# Antibody replacements at a charged helix face of a DUF1491 protein

This site asks an antibody to satisfy charged and greasy groups side by side. On the target, a DUF1491 family protein from Phreatobacter, a helix presents arginines and a glutamate among nonpolar side chains, with an equally mixed set of strands nearby. Covering the nonpolar parts risks stripping water from charges that then need partners.

Target sequence: MRVTSGFWVSAFIRRVGLEGGFATLRRRGAEEAGAIAVTVSRASDRLVALFLQAPQSVFGEDRPEDRLFVAAWPEIFVEEEKVRDKLDREIRFDPDLWIVDVDDRDGRSFLDIART

Starting antibody Fv: VH: QVQLVQSGAEVKKPGSSVKVSCKASGGTISNFGVSWVRQAPGQGLEWMGWIFAITRAANYAQKFQGRVIITADESSNTAYMELNSLKSEDTAVYYCAKEGDIFPKNRESYQILGLQIWGQGTMVTVSS VL: DIVLTQTPLSLPVSLGDQASISCRSSQSLVTKSGNTHLHWYLQKPGQSPKLLIYKVSNRFSGVPDRFSGSGSGTDFTLKISRVEAEDLGVYFCSQETELEGFTFGAGTKLELK

A model of the two together, with the target as the first chain:
Amino acid sequence: MRVTSGFWVSAFIRRVGLEGGFATLRRRGAEEAGAIAVTVSRASDRLVALFLQAPQSVFGEDRPEDRLFVAAWPEIFVEEEKVRDKLDREIRFDPDLWIVDVDDRDGRSFLDIART
Amino acid sequence: QVQLVQSGAEVKKPGSSVKVSCKASGGTISNFGVSWVRQAPGQGLEWMGWIFAITRAANYAQKFQGRVIITADESSNTAYMELNSLKSEDTAVYYCAKEGDIFPKNRESYQILGLQIWGQGTMVTVSS
Amino acid sequence: DIVLTQTPLSLPVSLGDQASISCRSSQSLVTKSGNTHLHWYLQKPGQSPKLLIYKVSNRFSGVPDRFSGSGSGTDFTLKISRVEAEDLGVYFCSQETELEGFTFGAGTKLELK
């Protein structure tokens, strides 16, 4: 099925670096199946995006193995404090959560984003 | 200023296993990935696999899948490569090597720019 | 599945000569963002390999400016403008990907005539 969350995070961090972005692991989650949250910062402002893993059932039979993400808010980039507060709640709800921070000049997430 | 120091040379019989250590100093192993590369006498370089200590995720070259185990011990700042079911063609110098910091404190140290720092190598001889 | 083919496998030179080493990839090495992770290493006799050139054309710290890299897509070249004794050894080209780690060419031995 899916690779482990630890493997996926490692591959993601390498992909970001190979594509000229910058990624760090903020929080180690559960190796096998921990959910993954990704933040994105950019150089132009103090706003931050948060992407959360989309539920598998959202995609039906056409998306069997990919990890897809949704932005936590419709405007995507929000005040850092809002992201921090959301992540604090997510950790409390799910102590197995992985958190990866991405910094990219152009605000790229390097993620597969679900259309919703 | 990261340095990688490997364990000493080993002589092994066919069918046995070897475990080579790679101790980091001047840096924290959790902040970078470690690759293992081997070189048979008179031959080129062959990547075997890598590990991120902080995620504990190892990835192996297809040729070595099922025979190699790469691990890391954050408390001792040491990575390990174990190769099982040794054959005479496994006689080689085994290197550990790091890329730039994958989990850096600053952007300048982050760069994914090839294998920048190499251990001194460990000769493993497999003979009957 | 990426194969790197180096030519020549042996390159005899005199000190002060210009040297040129070729590396050809079986596939384009250009990432979606336009980056190319093609690197060159030098292994001197009895030593570990050392990074020389990264991302096609960038000299690693401490590498003299007589070394230059060039190329794009599938064809890459390392040049040494004036070979010195300390440049003798085996040169490897290499590429890396997020999932497969590293692939190396077979090497080019730079040696005195």

Every structure and outcome here is a computed view of the interface, and none comes from an experiment. Antibody residues are marked VH or VL and numbered sequentially along each chain, not by an antibody scheme. Unmarked residues belong to the target.

## VL E98->Y

VL E98->Y is expected to hurt relative to the starting design. The CDR-L3 glutamate lies against R15 and forms a salt bridge with it, which tyrosine cannot do. The variant yields no reliable binding geometry, so its contacts cannot be interpreted, and it is dropped.

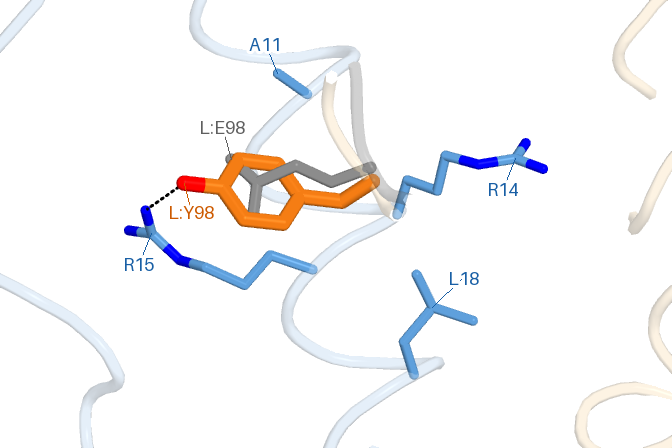
VL E98->Y near A11, R14, R15 and L18, with the old side chain gray, the new one orange and target residues blue. These views use one predicted model apiece and draw its polar contacts as dashes; the text counts only contacts that most of the models share.

## VH T55->S/A57->F

The predicted effect of VH T55->S/A57->F is negative. In CDR-H2, VH T55 hydrogen-bonds to S10, and VH A57 rests on G6 and F7. The variant cannot be placed on the target with confidence, leaving open whether the lost methyl or the added ring matters. The starting design stays.

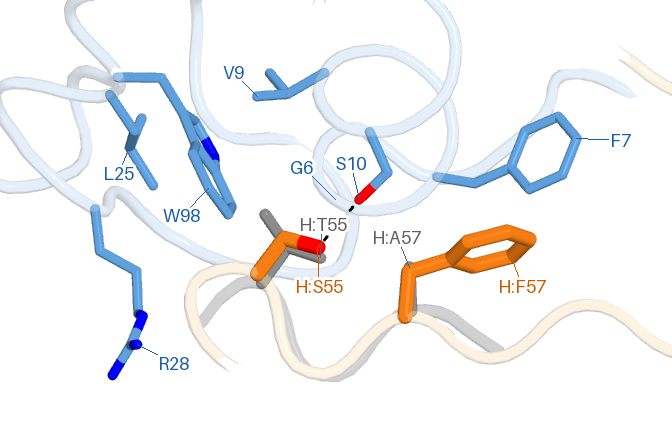
VH T55->S/A57->F among G6, F7, S10 and nearby target residues.

## VH P104->L / VL E98->Y

Together, VH P104->L / VL E98->Y are computed to be favorable, and both are kept. VL Y98 trades the R15 salt bridge for broader contact with A11, R14 and R15, plausibly because an aromatic ring lies well along arginine side chains. In CDR-H3, VH L104 only grazes F22, which the proline sat against, and VH Y110 leaves G17.

The same tyrosine was unfavorable alone, so its value appears to depend on the VH replacement. Removing proline may let CDR-H3 settle differently, though the contacts do not establish this.

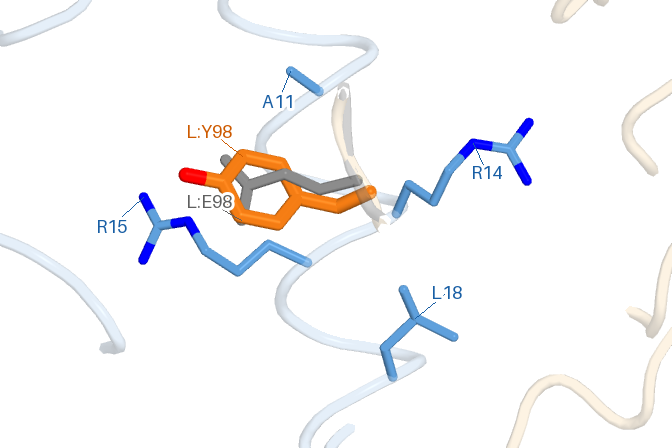
VL E98->Y beside A11, R14, R15 and L18.

## VH F52->D/A57->Y/N59->I / VL Y98->E

Against the best design so far, VH F52->D/A57->Y/N59->I / VL Y98->E is expected to hurt badly. VH F52 covers S10, I13 and R14, whereas aspartate only hydrogen-bonds to S10. VL E98 regains the R15 salt bridge but gives up A11. VH Y57 extends from G6 to F7 and E31, and VH I59 stays on F7.

Hydrogen bonds gained elsewhere do not rescue the variant, which is discarded. Losing aromatic cover over the helix is a likely cause, but no replacement is isolated.

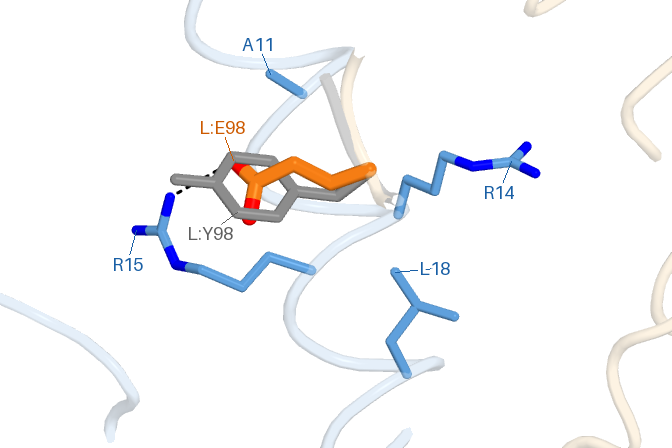
VL Y98->E with A11, R14, R15 and L18.

## VH T55->S/F103->I/Y110->Q / VL T97->D

VH T55->S/F103->I/Y110->Q / VL T97->D has a strongly negative predicted effect and is not kept. VH S55 still meets W98 but lacks threonine's hydrogen bond to S10. VH Q110 loses the tyrosine's contact with G21 and F22 and its hydrogen bond to D103. VH I103 and VL D97 shed contacts that were already faint. The lost hydrogen bonds may contribute, though their share is unknown.

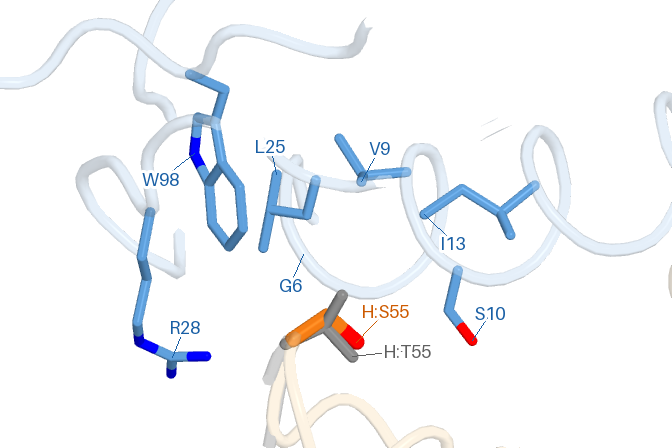
VH T55->S amid target residues including S10, L25 and W98.

## VH S30->N/L113->F / VL S33->G/N35->L

The combination VH S30->N/L113->F / VL S33->G/N35->L is expected to help, and all four replacements carry forward. In CDR-L1, VL G33 keeps a backbone hydrogen bond to E19 while losing serine's side-chain bonds to E19 and R108. VL L35 settles against E19, where asparagine only skimmed the surface. Neither VH position holds a steady target contact before or after.

A closer fit around E19 could explain the gain, but the contacts single out no replacement.

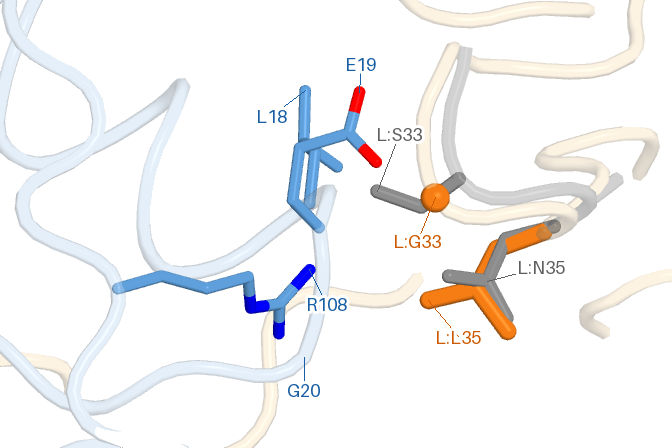
VL S33->G/N35->L next to L18, E19, G20 and R108.

## VH G100->Q

For VH G100->Q the predicted effect is positive, making this variant the best design so far. The CDR-H3 glycine makes no lasting contact, while glutamine hydrogen-bonds to the I13 backbone and lies along R14. It probably fills unused space, with a side chain long enough to bring its amide to the helix.

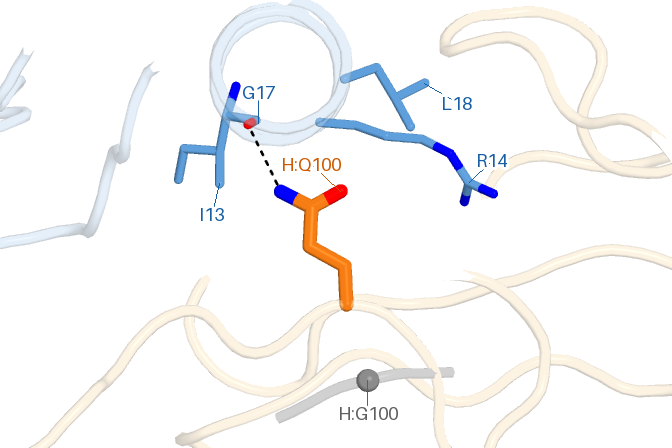
VH G100->Q by I13, R14, G17 and L18.

## VL H37->W

VL H37->W is computed to be highly unfavorable, so histidine stays. Both CDR-L1 side chains touch L18 and hydrogen-bond to its backbone, so the local contacts do not explain the loss. Farther away, CDR-H2 contacts rearrange, with VH F52 leaving I13 and VH A57 leaving G6. The larger ring may shift how the whole antibody sits.

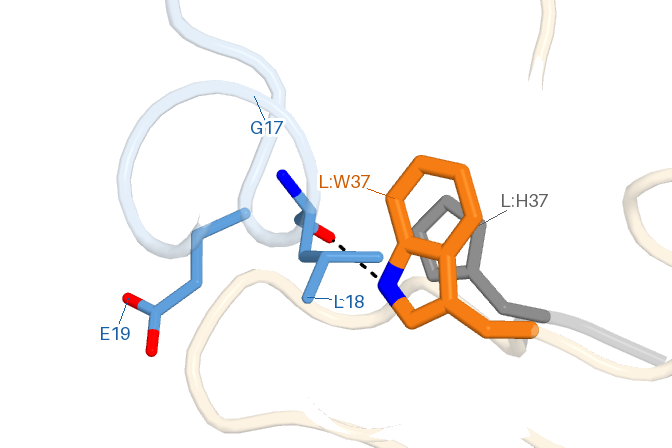
VL H37->W alongside G17, L18 and E19.

## VH Y110->Q

VH Y110->Q is predicted to be about neutral and is not adopted. In the best design so far, this tyrosine no longer engages the target steadily, and glutamine does not either, which may explain the tolerance. VH Q100 loses its contact with R14 at no evident cost.

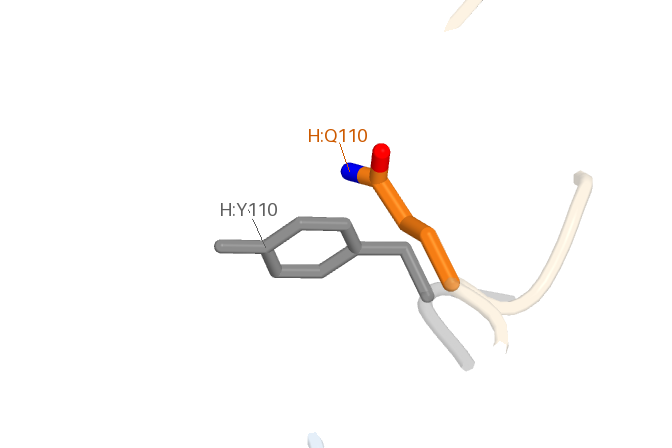
VH Y110->Q, with no target residue near enough to draw.

## VH L104->P / VL H37->N

A large negative effect is predicted for VH L104->P / VL H37->N, and neither is retained. Proline meets F22 as leucine now does, and asparagine reproduces histidine's interactions with L18. Among shifts elsewhere, VH Q100 loses both I13 and R14, and VH F52 loses I13. This suggests poorer seating on the helix, which either replacement could cause.

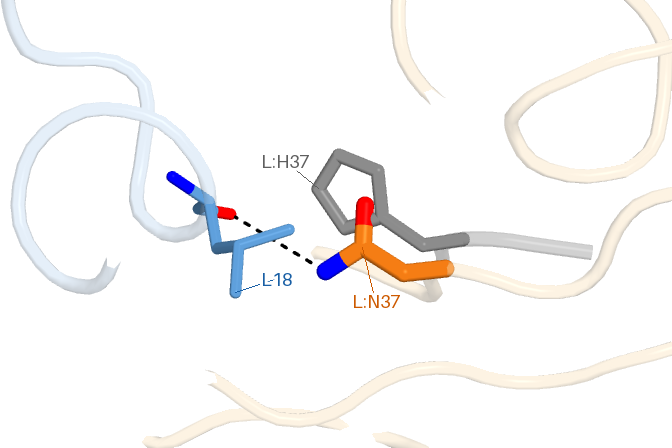
VL H37->N beside L18.

## VH F32->Y

VH F32->Y is expected to hurt considerably, and phenylalanine remains. This CDR-H1 residue has no stable target contact, while tyrosine brushes I13, R14, G17 and F22. Meanwhile VH Q100 loses its bond to I13 and its contact with R14. The added hydroxyl may compete for the space that glutamine uses.

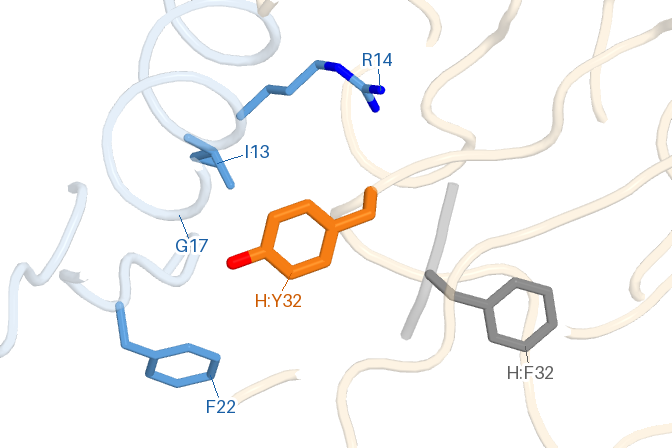
VH F32->Y near I13, R14, G17 and F22, with the old binder laid onto the new pose.

## VH I54->T/F113->M / VL T31->Q/F102->L

The variant VH I54->T/F113->M / VL T31->Q/F102->L is computed to be very unfavorable and is set aside. VH T54 keeps the backbone bond to R28 but loses isoleucine's nonpolar contact with L25. VH F113 by now covers G17 and L18, while methionine reaches only L18. VL Q31 gives up threonine's hydrogen bond to E19, and VL position 102 stays marginal to R14.

VH Q100 also disengages from the helix. Several losses probably add up, and they cannot be separated here.

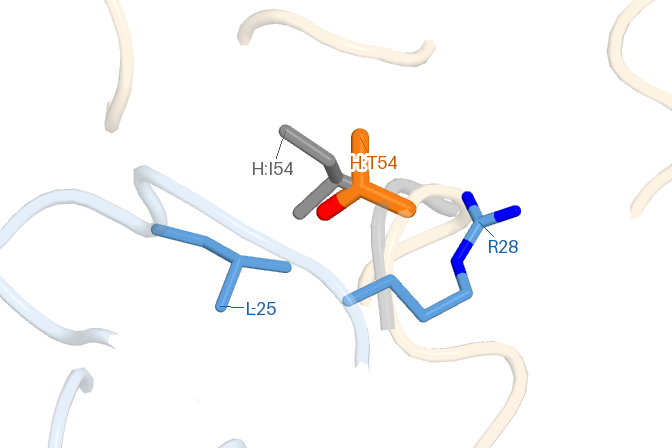
VH I54->T with L25 and R28.

## VH F113->L / VL F102->L

The predicted effect of VH F113->L / VL F102->L is negative, so both phenylalanines stay. VH L113 still meets G17 and L18, and VL L102 remains at the fringe of R14. However, VH Q100 and VL Y98 lose R14, and VL L99 loses F7, despite some gains elsewhere. One or both rings may brace the neighboring loops.

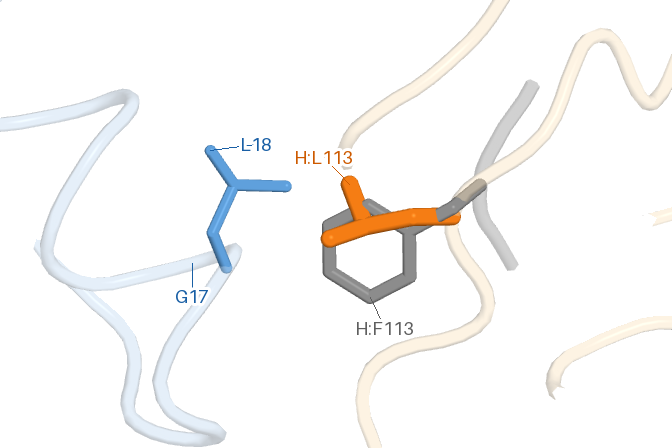
VH F113->L next to G17 and L18.

## VL G33->N

Essentially no change is expected from VL G33->N, and glycine is retained. Asparagine replaces the backbone bond to E19 with side-chain bonds to E19 and R108. Other contacts lapse, including the backbone bond from VL K32 to E19, so gains and losses may cancel.

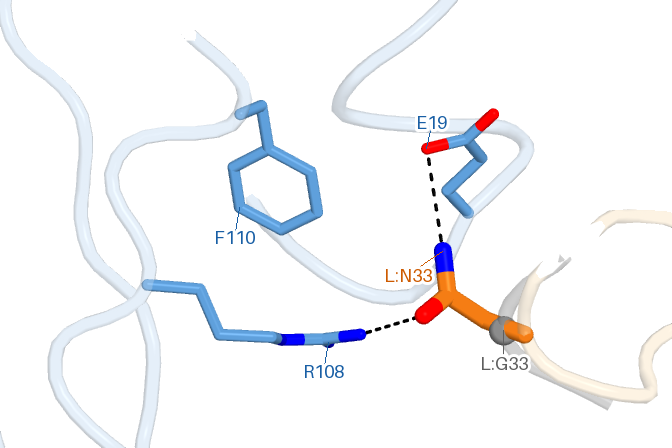
VL G33->N near the target's E19, R108 and F110.

## VH Y110->Q / VL K32->P

VH Y110->Q / VL K32->P is computed to be roughly neutral and is not carried forward. VH position 110 again has no steady contact. Proline, which lacks a backbone NH, loses the bond from VL K32 to E19 and makes only glancing contact. That bond appears dispensable, perhaps because neighboring residues also hold E19.

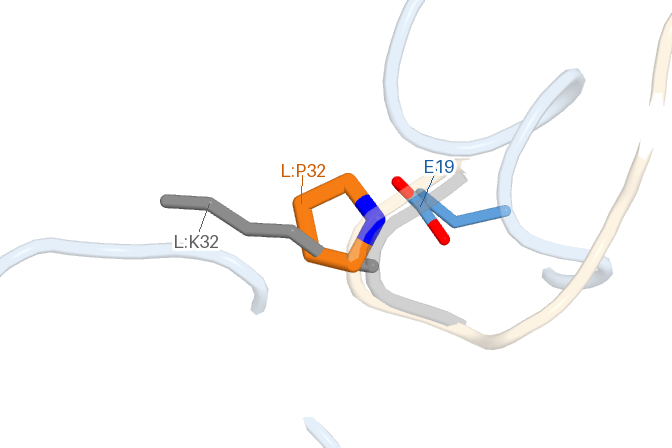
VL K32->P beside E19.

## The resulting design

The overall best design carries VH S30->N/G100->Q/P104->L/L113->F and VL S33->G/N35->L/E98->Y. It is computed to be far more favorable than the start, and its interface is predicted with confidence.

Final sequence: VH: QVQLVQSGAEVKKPGSSVKVSCKASGGTINNFGVSWVRQAPGQGLEWMGWIFAITRAANYAQKFQGRVIITADESSNTAYMELNSLKSEDTAVYYCAKEQDIFLKNRESYQIFGLQIWGQGTMVTVSS VL: DIVLTQTPLSLPVSLGDQASISCRSSQSLVTKGGLTHLHWYLQKPGQSPKLLIYKVSNRFSGVPDRFSGSGSGTDFTLKISRVEAEDLGVYFCSQETYLEGFTFGAGTKLELK

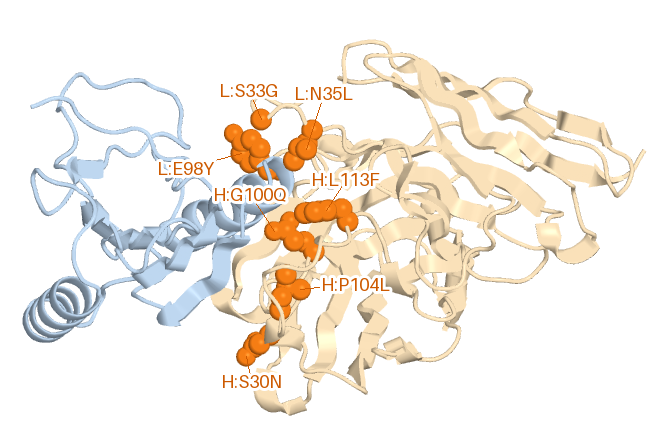
The whole final complex, with the target pale blue, the binder pale orange and side chains that differ from the start as orange spheres.

## What this target wants

The predictions favor aromatic cover over the helix, with polar partners close by. VH W50, VH F52 and VL Y98 surround R14, while VH E99 and VL E96 pair with its charge. VH Q100, the only gain isolated as a single replacement, adds an amide that reaches the I13 backbone. VL Y98 is favored in company with VH L104, which lies on F22, but not alone.

At the helix end, the favored design puts phenylalanine at VH 113 over G17 and L18, histidine at VL 37 against L18, and VL T31, G33 and L35 around E19. In CDR-H2 it keeps nonpolar VH I54 on L25 and the VH T55 hydroxyl on S10. Apart from the histidine, these preferences rest on combined replacements. VH 110, VL 32 and VL 33 tolerate the alternatives tried in the final background.

The predictions argue against tryptophan at VL 37, tyrosine at VH 32, and combinations that strip aromatic rings from around the helix. They favor preserving the fit around I13 and R14, since a variant can keep its local contacts and still unsettle that center.